The target is a gamma carbonic anhydrase family protein from Rhodococcus, and the chain modelled here may be only one domain of it. Its sequence is: MAVYALGDRVPDIHPDAWVHPDAVVIGNVTLGAHASVWPTAVLRGDYGSITVGEYTNIQDGTIIHTTAIQSTIIGARCVVGHNAHIESATIGDGCLVGSGSLVLNGATLGAGSQVAAGALVPPRFELPERRMAMGVPAKVREGFELPEGSFEENAKMYAANADYYRTALRRID

The binder is a 63-residue minibinder, and the starting design, which serves as the first baseline, reads: GERRLSQEEGRRLVRELVRELAPMLSNEVDVRRLARLGLAYVPQQESVTRSELEEIAEAFAYV

Predicted complex (target, then binder):
């Protein structure tokens, strides 16, 4: 397990959270109950803090970093897809961050919003609640509001998968 | 260009696209989410095109 203290900065991992053995968690990182961090993901809280709310999953290969000026905050029940990059952003509850997307410094994602796969969310971009951002650079999809709870089932599925991995995963080499 | 579809035609196309994409998705939760997204999108528009629905579907492809 690659969970590291960095001086006085010690990860605070809820006992019901799950971190894959091949994930890396460094320093000032807080993981809420039933949060999960999947293989090869890196959460590096070496200057500011990183907070991950309950039932949020951080999928394979995702890199989360922060700065001394602004922490990274990810709310509850979010789905953070594979190979995303999140830097000093504030993400509300129930969001989906698409696979391969970038969410850059100072961006805010309102509760229940979505960043499409592969999108580049520029610095200080503001995505309102239950809206979708798409493209490079990302734009808000006009005329469309996501239903409430759009990603709740996916978040619950990942929490259940993490519970299974906790007991069923074994290294055979 | 591209022909604009009525509400009923748009909903039918959503179901068709979901069937086409289902084998490529990881699980039934993703299939249900794709269906829900498309069926929520159509009534918010006066009309839709196939390309518009395909763009929305691509937002799911990688979670």
């Amino acid at each position: 397990m690659a969970v590291y203290a960095l001086g006085d900065r010690v990860p605070d991992i809820h006992p019901d959270a799950w971190v894959h053995p091949d994930a890396v968690v460094i320093g000032n990182v807080t993981l809420g109950a039933h949060a999960s961090v999947w293989p090869t993901a890196v959460l590096r809280g070496d200057y500011g803090s990183i907070t991950v709310g309950e039932y949020t999953n951080i999928q394979d290969g995702t890199i989360i970093h922060t700065t001394a000026i602004q922490s990274t905050i990810i709310g509850a029940r979010c789905v953070v897809g594979h190979n995303a990059h999140i830097e000093s952003a504030t993400i509300g509850d129930g969001c989906l961050v698409g696979s391969g997307s970038l969410v850059l410094n100072g961006a805010t994602l309102g509760a229940g919003s979505q960043v499409a796969a592969g999108a580049l969310v520029p610095p200080r971009f503001e995505l309102p609640e239950r809206r979708m951002a798409m493209g490079v650079p990302a734009k808000v999809r006009e005329g469309f509001e996501l239903p409430e709870g759009s990603f709740e089932e996916n978040a619950k599925m990942y929490a259940a998968n993490a519970d299974y991995y906790r007991t069923a995963l074994r290294r055979i080499d | 260009g591209e022909r604009r579809l009525s509400q009923e035609e748009g909903r039918r196309l959503v179901r068709e696209l979901v069937r086409e994409l289902a084998p490529m998705l990881s699980n039934e939760v993703d299939v249900r989410r794709l269906a829900r997204l498309g069926l929520a999108y159509v009534p918010q528009q006066e009309s839709v095109t196939r390309s518009e629905l395909e763009e929305i579907a691509e937002a799911f492809a990688y979670v």

The binding effects described here are plausible, but they and the structures behind them are computed, not measured.

In the starting model, the binder's helix 2 does most of the work. Val29, Asp30, Arg32 and Arg33 face the target helix that carries Phe151, Glu153, Asn154 and Met157. Further along, Arg36, Leu37, Ala40, Tyr41 and Gln44 run beside the target loop from Arg141 to Glu148. Helix 3 and the C-terminal loop cover a second patch, where Glu55 forms a salt bridge with the target's Arg141 and Val63 packs against Val79 and Leu96.

### A40V and Q44L

In this model, A40V plus Q44L renders the binder much less sticky toward the target, as predicted. The baseline is unchanged. Both residues sit on helix 2: Ala40 rests on the target's Pro147, while Gln44 packs on Phe144 and its side chain hydrogen-bonds to the backbone of Glu145. The mutant has no reliably placed interface, so its new contacts can't be read. Leucine can't make Gln44's hydrogen bond, which may contribute, but the two swaps are not separated.

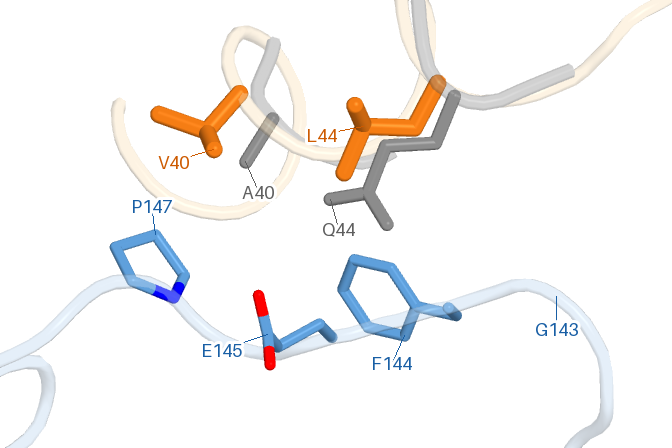
Close-up of A40V and Q44L laid onto the earlier design's pose, with old side chains gray, new ones orange and the target's Gly143, Phe144, Glu145 and Pro147 blue. The close-ups each come from a single predicted structure, whose polar contacts are dashed; the discussion ignores those that don't recur across predictions.

### Y62R

If Y62R is applied to the binder, predicted binding will go down by a large margin, so the baseline stays put. Tyr62 lies in the C-terminal loop, where its backbone, not its ring, hydrogen-bonds to the target's Ser99. With arginine the model can't settle on a trustworthy placement. A long, charged side chain probably suits this spot poorly, though no contact shows why.

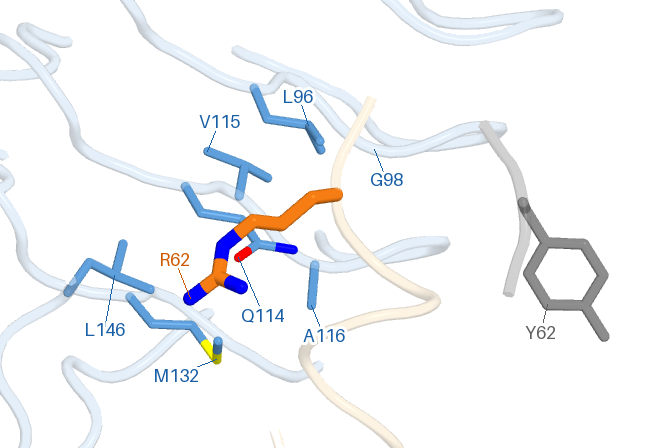
Close-up of Y62R laid onto the earlier design's pose, with target residues including Leu96, Gly98, Gln114, Met132 and Leu146.

### L34V and Y41W

Modelling suggests that, upon L34V and Y41W together, the binder gains a great deal of affinity for the target. This mutant becomes the baseline. Residue 34, on helix 2, has no steady target contact before or after. At position 41, tryptophan gives up tyrosine's hydrogen bond to Arg141 but still packs on Phe144. Nearby, Leu37 moves off Phe144 and onto Leu146 and Pro147, and Gln44 now packs on Glu145 as well; the backbone bond from Tyr62 to Ser99 disappears. Aromatic packing on Phe144 may matter more than the polar contact with Arg141, but the swaps came as a pair, so neither can claim the gain.

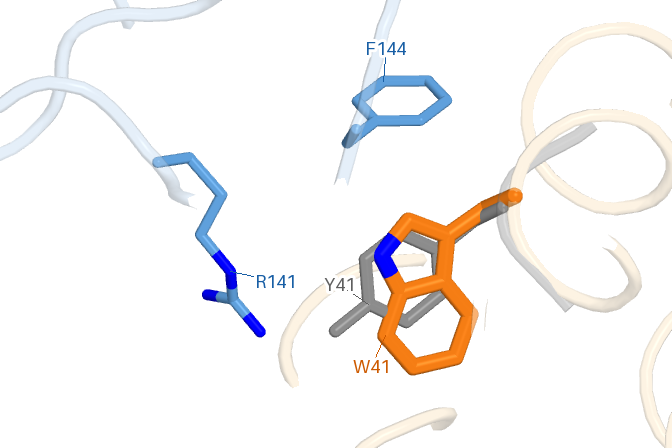
Close-up of Y41W beside the target's Arg141 and Phe144.

### R33K

In terms of binding the target, R33K presumably makes the binder far inferior to the baseline, which is kept. Arg33, on helix 2, packs on the target's Phe151 and hydrogen-bonds to Asn154. Lysine keeps the positive charge and the packing but loses the hydrogen bond, and Val63 also comes away from Leu96. Charge alone seems not to replace arginine here.

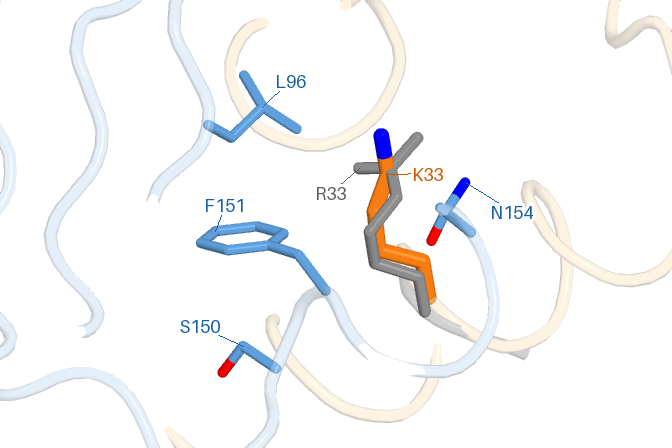
Close-up of R33K with the target's Leu96, Ser150, Phe151 and Asn154.

### A59V and Y62Q

The model with A59V and Y62Q is predicted to be less sticky toward the target, a plain loss, and the baseline carries on. Ala59, on helix 3, only grazes Gln114, Met132 and Met134; valine packs properly on the two methionines. In the C-terminal loop, Tyr62 has a light touch on Ala117, and glutamine packs there more firmly. Elsewhere, Glu55 loses its salt bridge with Arg141 and Val63 loses Leu96. Extra local contact evidently doesn't guarantee a better prediction, and the pair leaves open which swap does the harm.

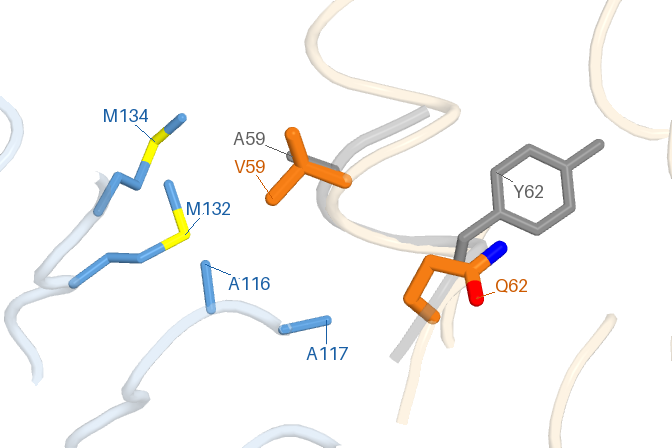
Close-up of A59V and Y62Q with the target's Ala116, Ala117, Met132 and Met134.

### W41F

If W41F is applied to the binder, predicted binding will go up, a plain gain, and the mutant becomes the baseline. On helix 2, Trp41 packs on Phe144; phenylalanine keeps that contact and also packs on Arg141. The salt bridge between Glu55 and Arg141 is lost, yet the prediction improves. This swap is tested alone, so the gain belongs to it. The smaller ring probably fits better while remaining aromatic.

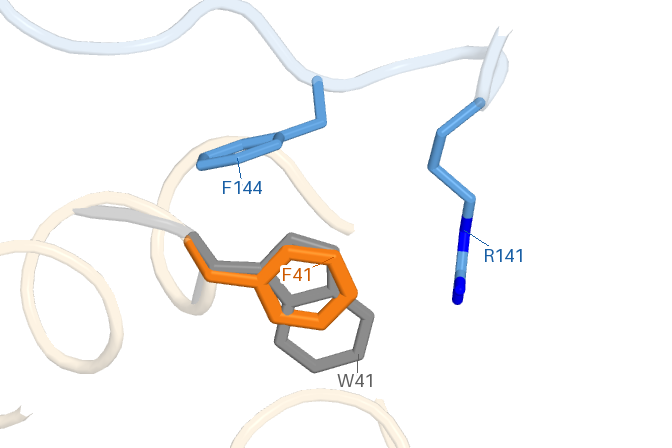
Close-up of W41F with the target's Arg141 and Phe144.

### L37Q and F41Y

Modelling suggests that, upon L37Q and F41Y, the binder loses much of its affinity for the target. The baseline is retained. Leu37 packs on Leu146 and Pro147 from helix 2; glutamine keeps Leu146, drops Pro147, and adds packing on Met132 and a hydrogen bond to Gln114. Tyr41 regains a hydrogen bond to Arg141 and stays on Phe144. Glu55 also recovers its salt bridge with Arg141, but Val63 loses its backbone hydrogen bonds with Ser99. Putting a polar side chain among nonpolar neighbors at position 37 may be costly, though the pairing prevents a firm assignment.

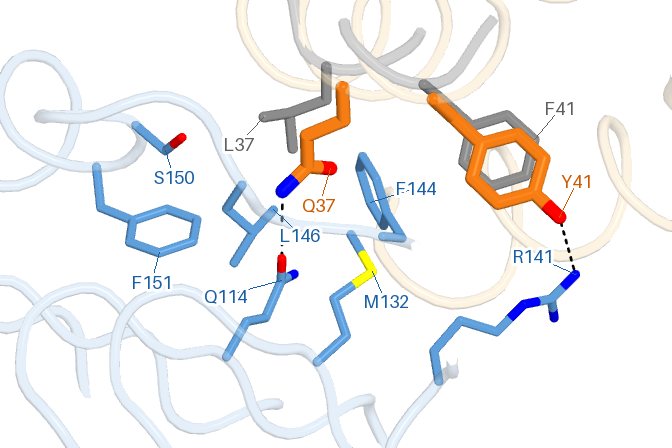
Close-up of L37Q and F41Y with target residues including Gln114, Met132, Arg141, Phe144 and Leu146.

### Q44N

In terms of binding the target, Q44N presumably leaves the binder far inferior to the baseline, which doesn't change. Gln44, near the end of helix 2, packs on Phe144 and Glu145 and its side chain hydrogen-bonds to Glu145's backbone. Asparagine has the same amide on a shorter chain, and only the Phe144 packing survives. The likely problem is reach.

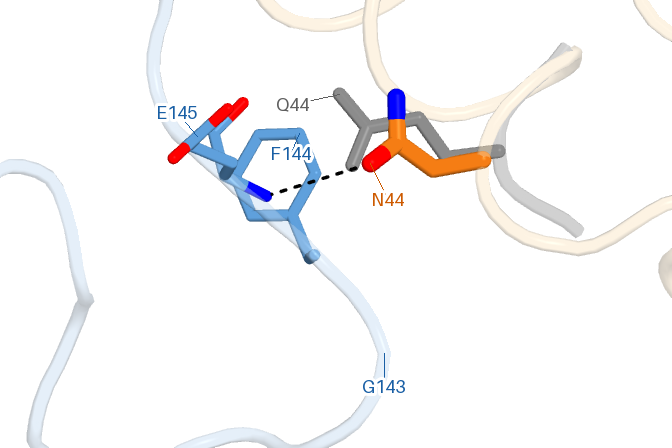
Close-up of Q44N with the target's Gly143, Phe144 and Glu145.

### Y62R on the current baseline

The same swap, Y62R, now sits beside Val34 and Phe41, and again it is predicted to make the binder much less sticky toward the target. The baseline stands. Tyr62 touches Ala117 only lightly in this context, and the arginine version once more lacks a dependable pose. Charge and length remain the plausible objection, but the contacts don't settle it.

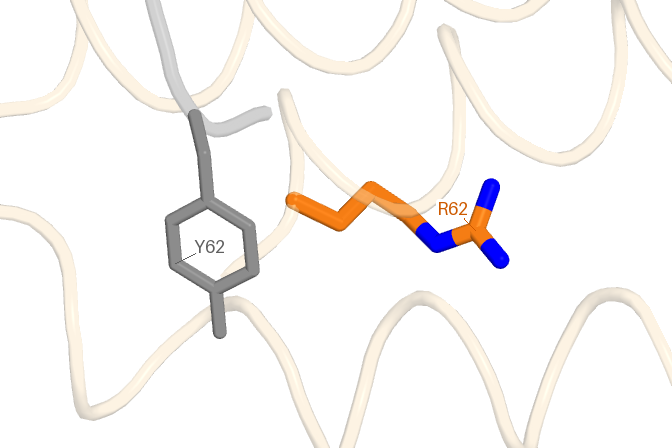
Close-up of Y62R laid onto the earlier design's pose, with no target residue close enough to be drawn.

### R36M and A40T

If R36M and A40T are applied to the binder, predicted binding will go down sharply, and the baseline remains. Arg36 uses its side chain to hydrogen-bond to the backbone of Glu148 and Gly149, and Ala40, one turn along helix 2, packs on Pro147. The mutant's placement is too uncertain to show replacement contacts. Methionine can't supply arginine's hydrogen bonds, a likely handicap, but threonine's share is unknown.

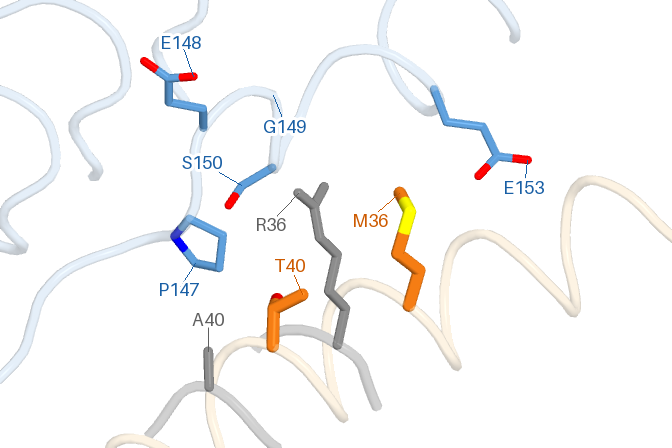
Close-up of R36M and A40T with the target's Pro147, Glu148, Gly149, Ser150 and Glu153.

### N27S

Modelling suggests that, upon N27S, the binder retains its affinity for the target, with about the same predicted result. The baseline is not replaced. Asn27 sits in the loop before helix 2 and packs on Met157; serine, being smaller, leaves only a faint contact. That packing seems to contribute little.

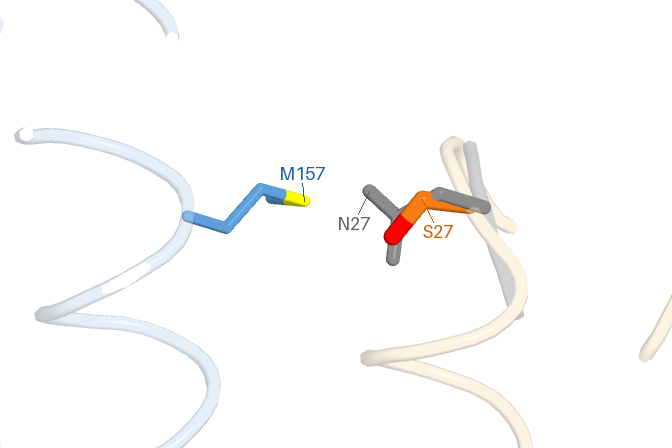
Close-up of N27S with the target's Met157.

### R33S

In terms of binding the target, R33S presumably makes the binder far inferior to the baseline, which holds its place. Serine keeps a hydrogen bond to Asn154 but is too short to preserve arginine's packing on Phe151. The whole pose also shifts: Leu37 leaves Leu146 and Pro147, and Phe60 leaves Met132. Losing arginine's bulk is a reasonable explanation.

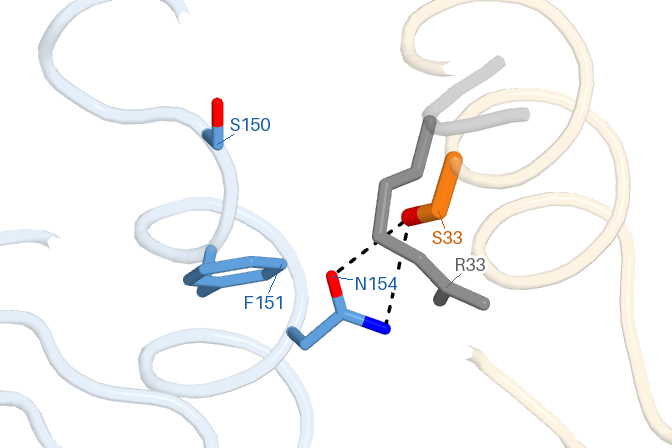
Close-up of R33S with the target's Ser150, Phe151 and Asn154.

### F41M and Y62M

With F41M and Y62M, the binder is predicted to be much less sticky toward the target, so the baseline continues. Met41 still packs on Phe144 but not on Arg141. Met62 touches Ala117 as lightly as Tyr62 does. Ile56 gains packing on Arg141, while Val63 loses its backbone-to-backbone hydrogen bond with Ser99. Methionine is greasy but not aromatic, which may hurt at position 41; the second swap keeps that uncertain.

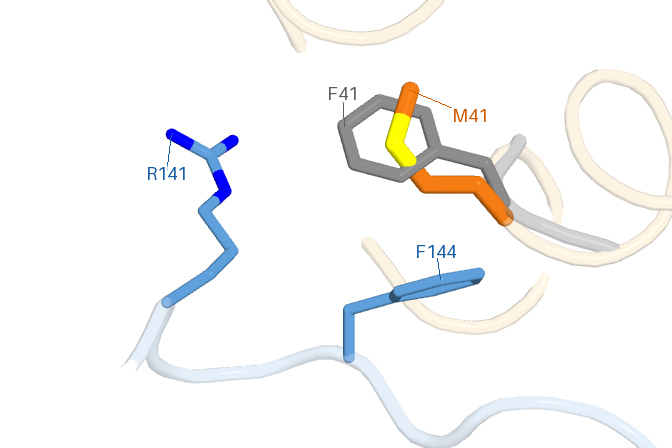
Close-up of F41M with the target's Arg141 and Phe144.

### Q44Y

If Q44Y is applied to the binder, predicted binding will go down by a wide margin. The baseline stays. Gln44's packing on Phe144 and Glu145, and its side-chain hydrogen bond to Glu145's backbone, have no readable counterpart, because the tyrosine model lacks a credible pose. Tyrosine is bulkier and has no amide, so it is probably a poor stand-in.

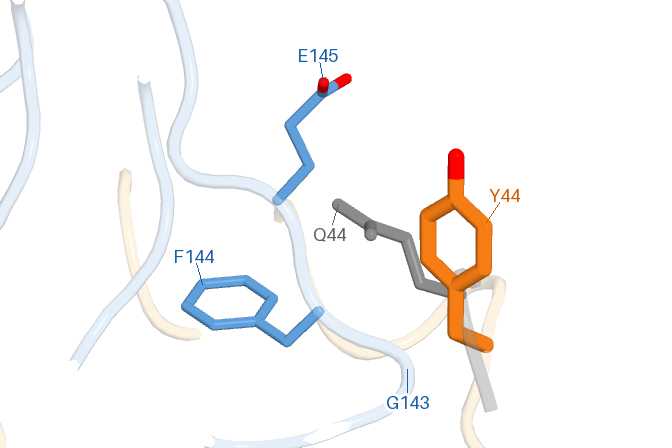
Close-up of Q44Y laid onto the earlier design's pose, with the target's Gly143, Phe144 and Glu145.

### N27R

Modelling suggests that, upon N27R, the binder loses much of its affinity for the target, and the baseline is kept. Arginine still packs on Met157, and Glu55 even gains packing on Met134 and a salt bridge with Arg141. Against that, Val63 loses its backbone hydrogen bonds with Ser99. A large, charged residue may be less welcome here than a small neutral one, but the local contact doesn't explain the size of the drop.

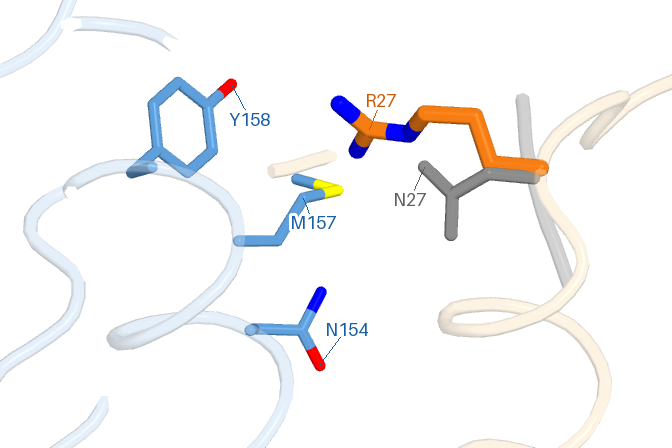
Close-up of N27R with the target's Asn154, Met157 and Tyr158.

### R33M and P43R

In terms of binding the target, R33M with P43R presumably makes the binder far inferior to the baseline, which goes forward unchanged. Met33 packs on Phe151 but loses the hydrogen bond to Asn154. Residue 43, also on helix 2, has no steady target contact either way. Glu55 gains contacts with Met134 and Arg141, while Val63 loses its bonds with Ser99. Methionine's lack of polarity is a plausible cause, though P43R can't be excluded.

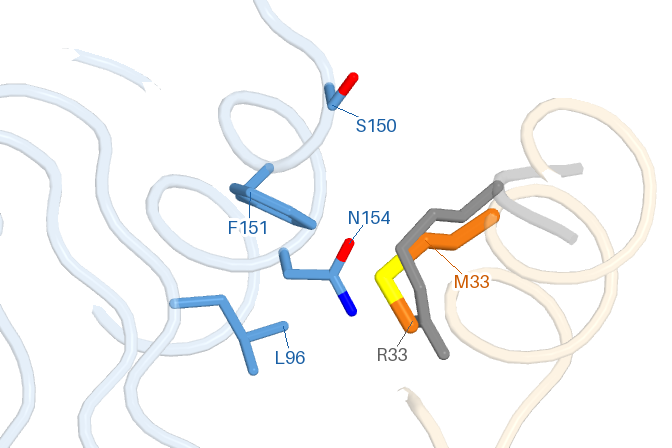
Close-up of R33M with the target's Leu96, Ser150, Phe151 and Asn154.

### R33L

Swapping in leucine alone, R33L, is predicted to render the binder much less sticky toward the target, and the baseline holds. Leu33 packs on Phe151 but can't hydrogen-bond to Asn154. Arg36 also loses its bond to Glu148's backbone, and Val63 its bonds with Ser99. New salt bridges from Glu52 and Glu55 to Arg141 don't rescue the prediction. A nonpolar side chain appears to do only half of arginine's job.

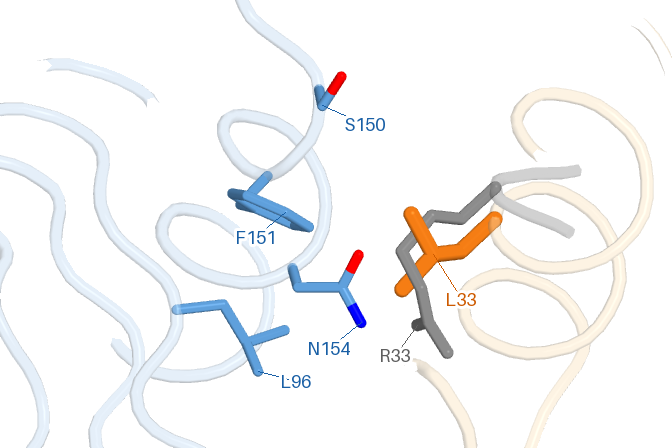
Close-up of R33L with the target's Leu96, Ser150, Phe151 and Asn154.

### The final design and what the target wants

The best design overall is the W41F mutant, which differs from the start by L34V and Y41F and is predicted to bind far better than it: GERRLSQEEGRRLVRELVRELAPMLSNEVDVRRVARLGLAFVPQQESVTRSELEEIAEAFAYV

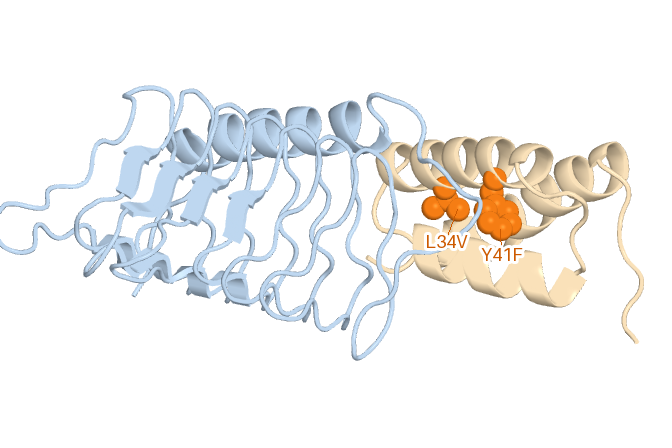
The whole final complex, with the target pale blue, the binder pale orange, and the side chains that differ from the start shown as orange spheres.

The predictions favor a binder whose helix 2 offers this target both greasy and hydrogen-bonding side chains. Position 33 gives the clearest lesson: keep arginine, which packs on Phe151 and bonds to Asn154 at once. Lysine, serine and leucine each keep only one of those contacts and fall far behind; methionine does too, though alongside P43R.

Position 44 favors glutamine, with an amide long enough to reach Glu145's backbone. Asparagine and tyrosine fail alone in the predictions, and leucine fails in a pair. Position 41 favors an aromatic side chain against Phe144. Phenylalanine beats tryptophan in a direct comparison, while the evidence against tyrosine and methionine comes from paired swaps.

Leucine at 37, arginine at 36 and alanine at 40 are sensible to keep, but their replacements were only tried in combination. At 62, avoid arginine, which does badly in two backgrounds; glutamine and methionine are less clearly judged because they came with other swaps. Position 27 tolerates serine but not arginine, so a small neutral residue is the safer choice.

Finally, don't chase individual contacts. The salt bridge between the binder's Glu55 and the target's Arg141 vanishes in a predicted improvement and returns in several predicted failures, so gaining it is no sign of a better design.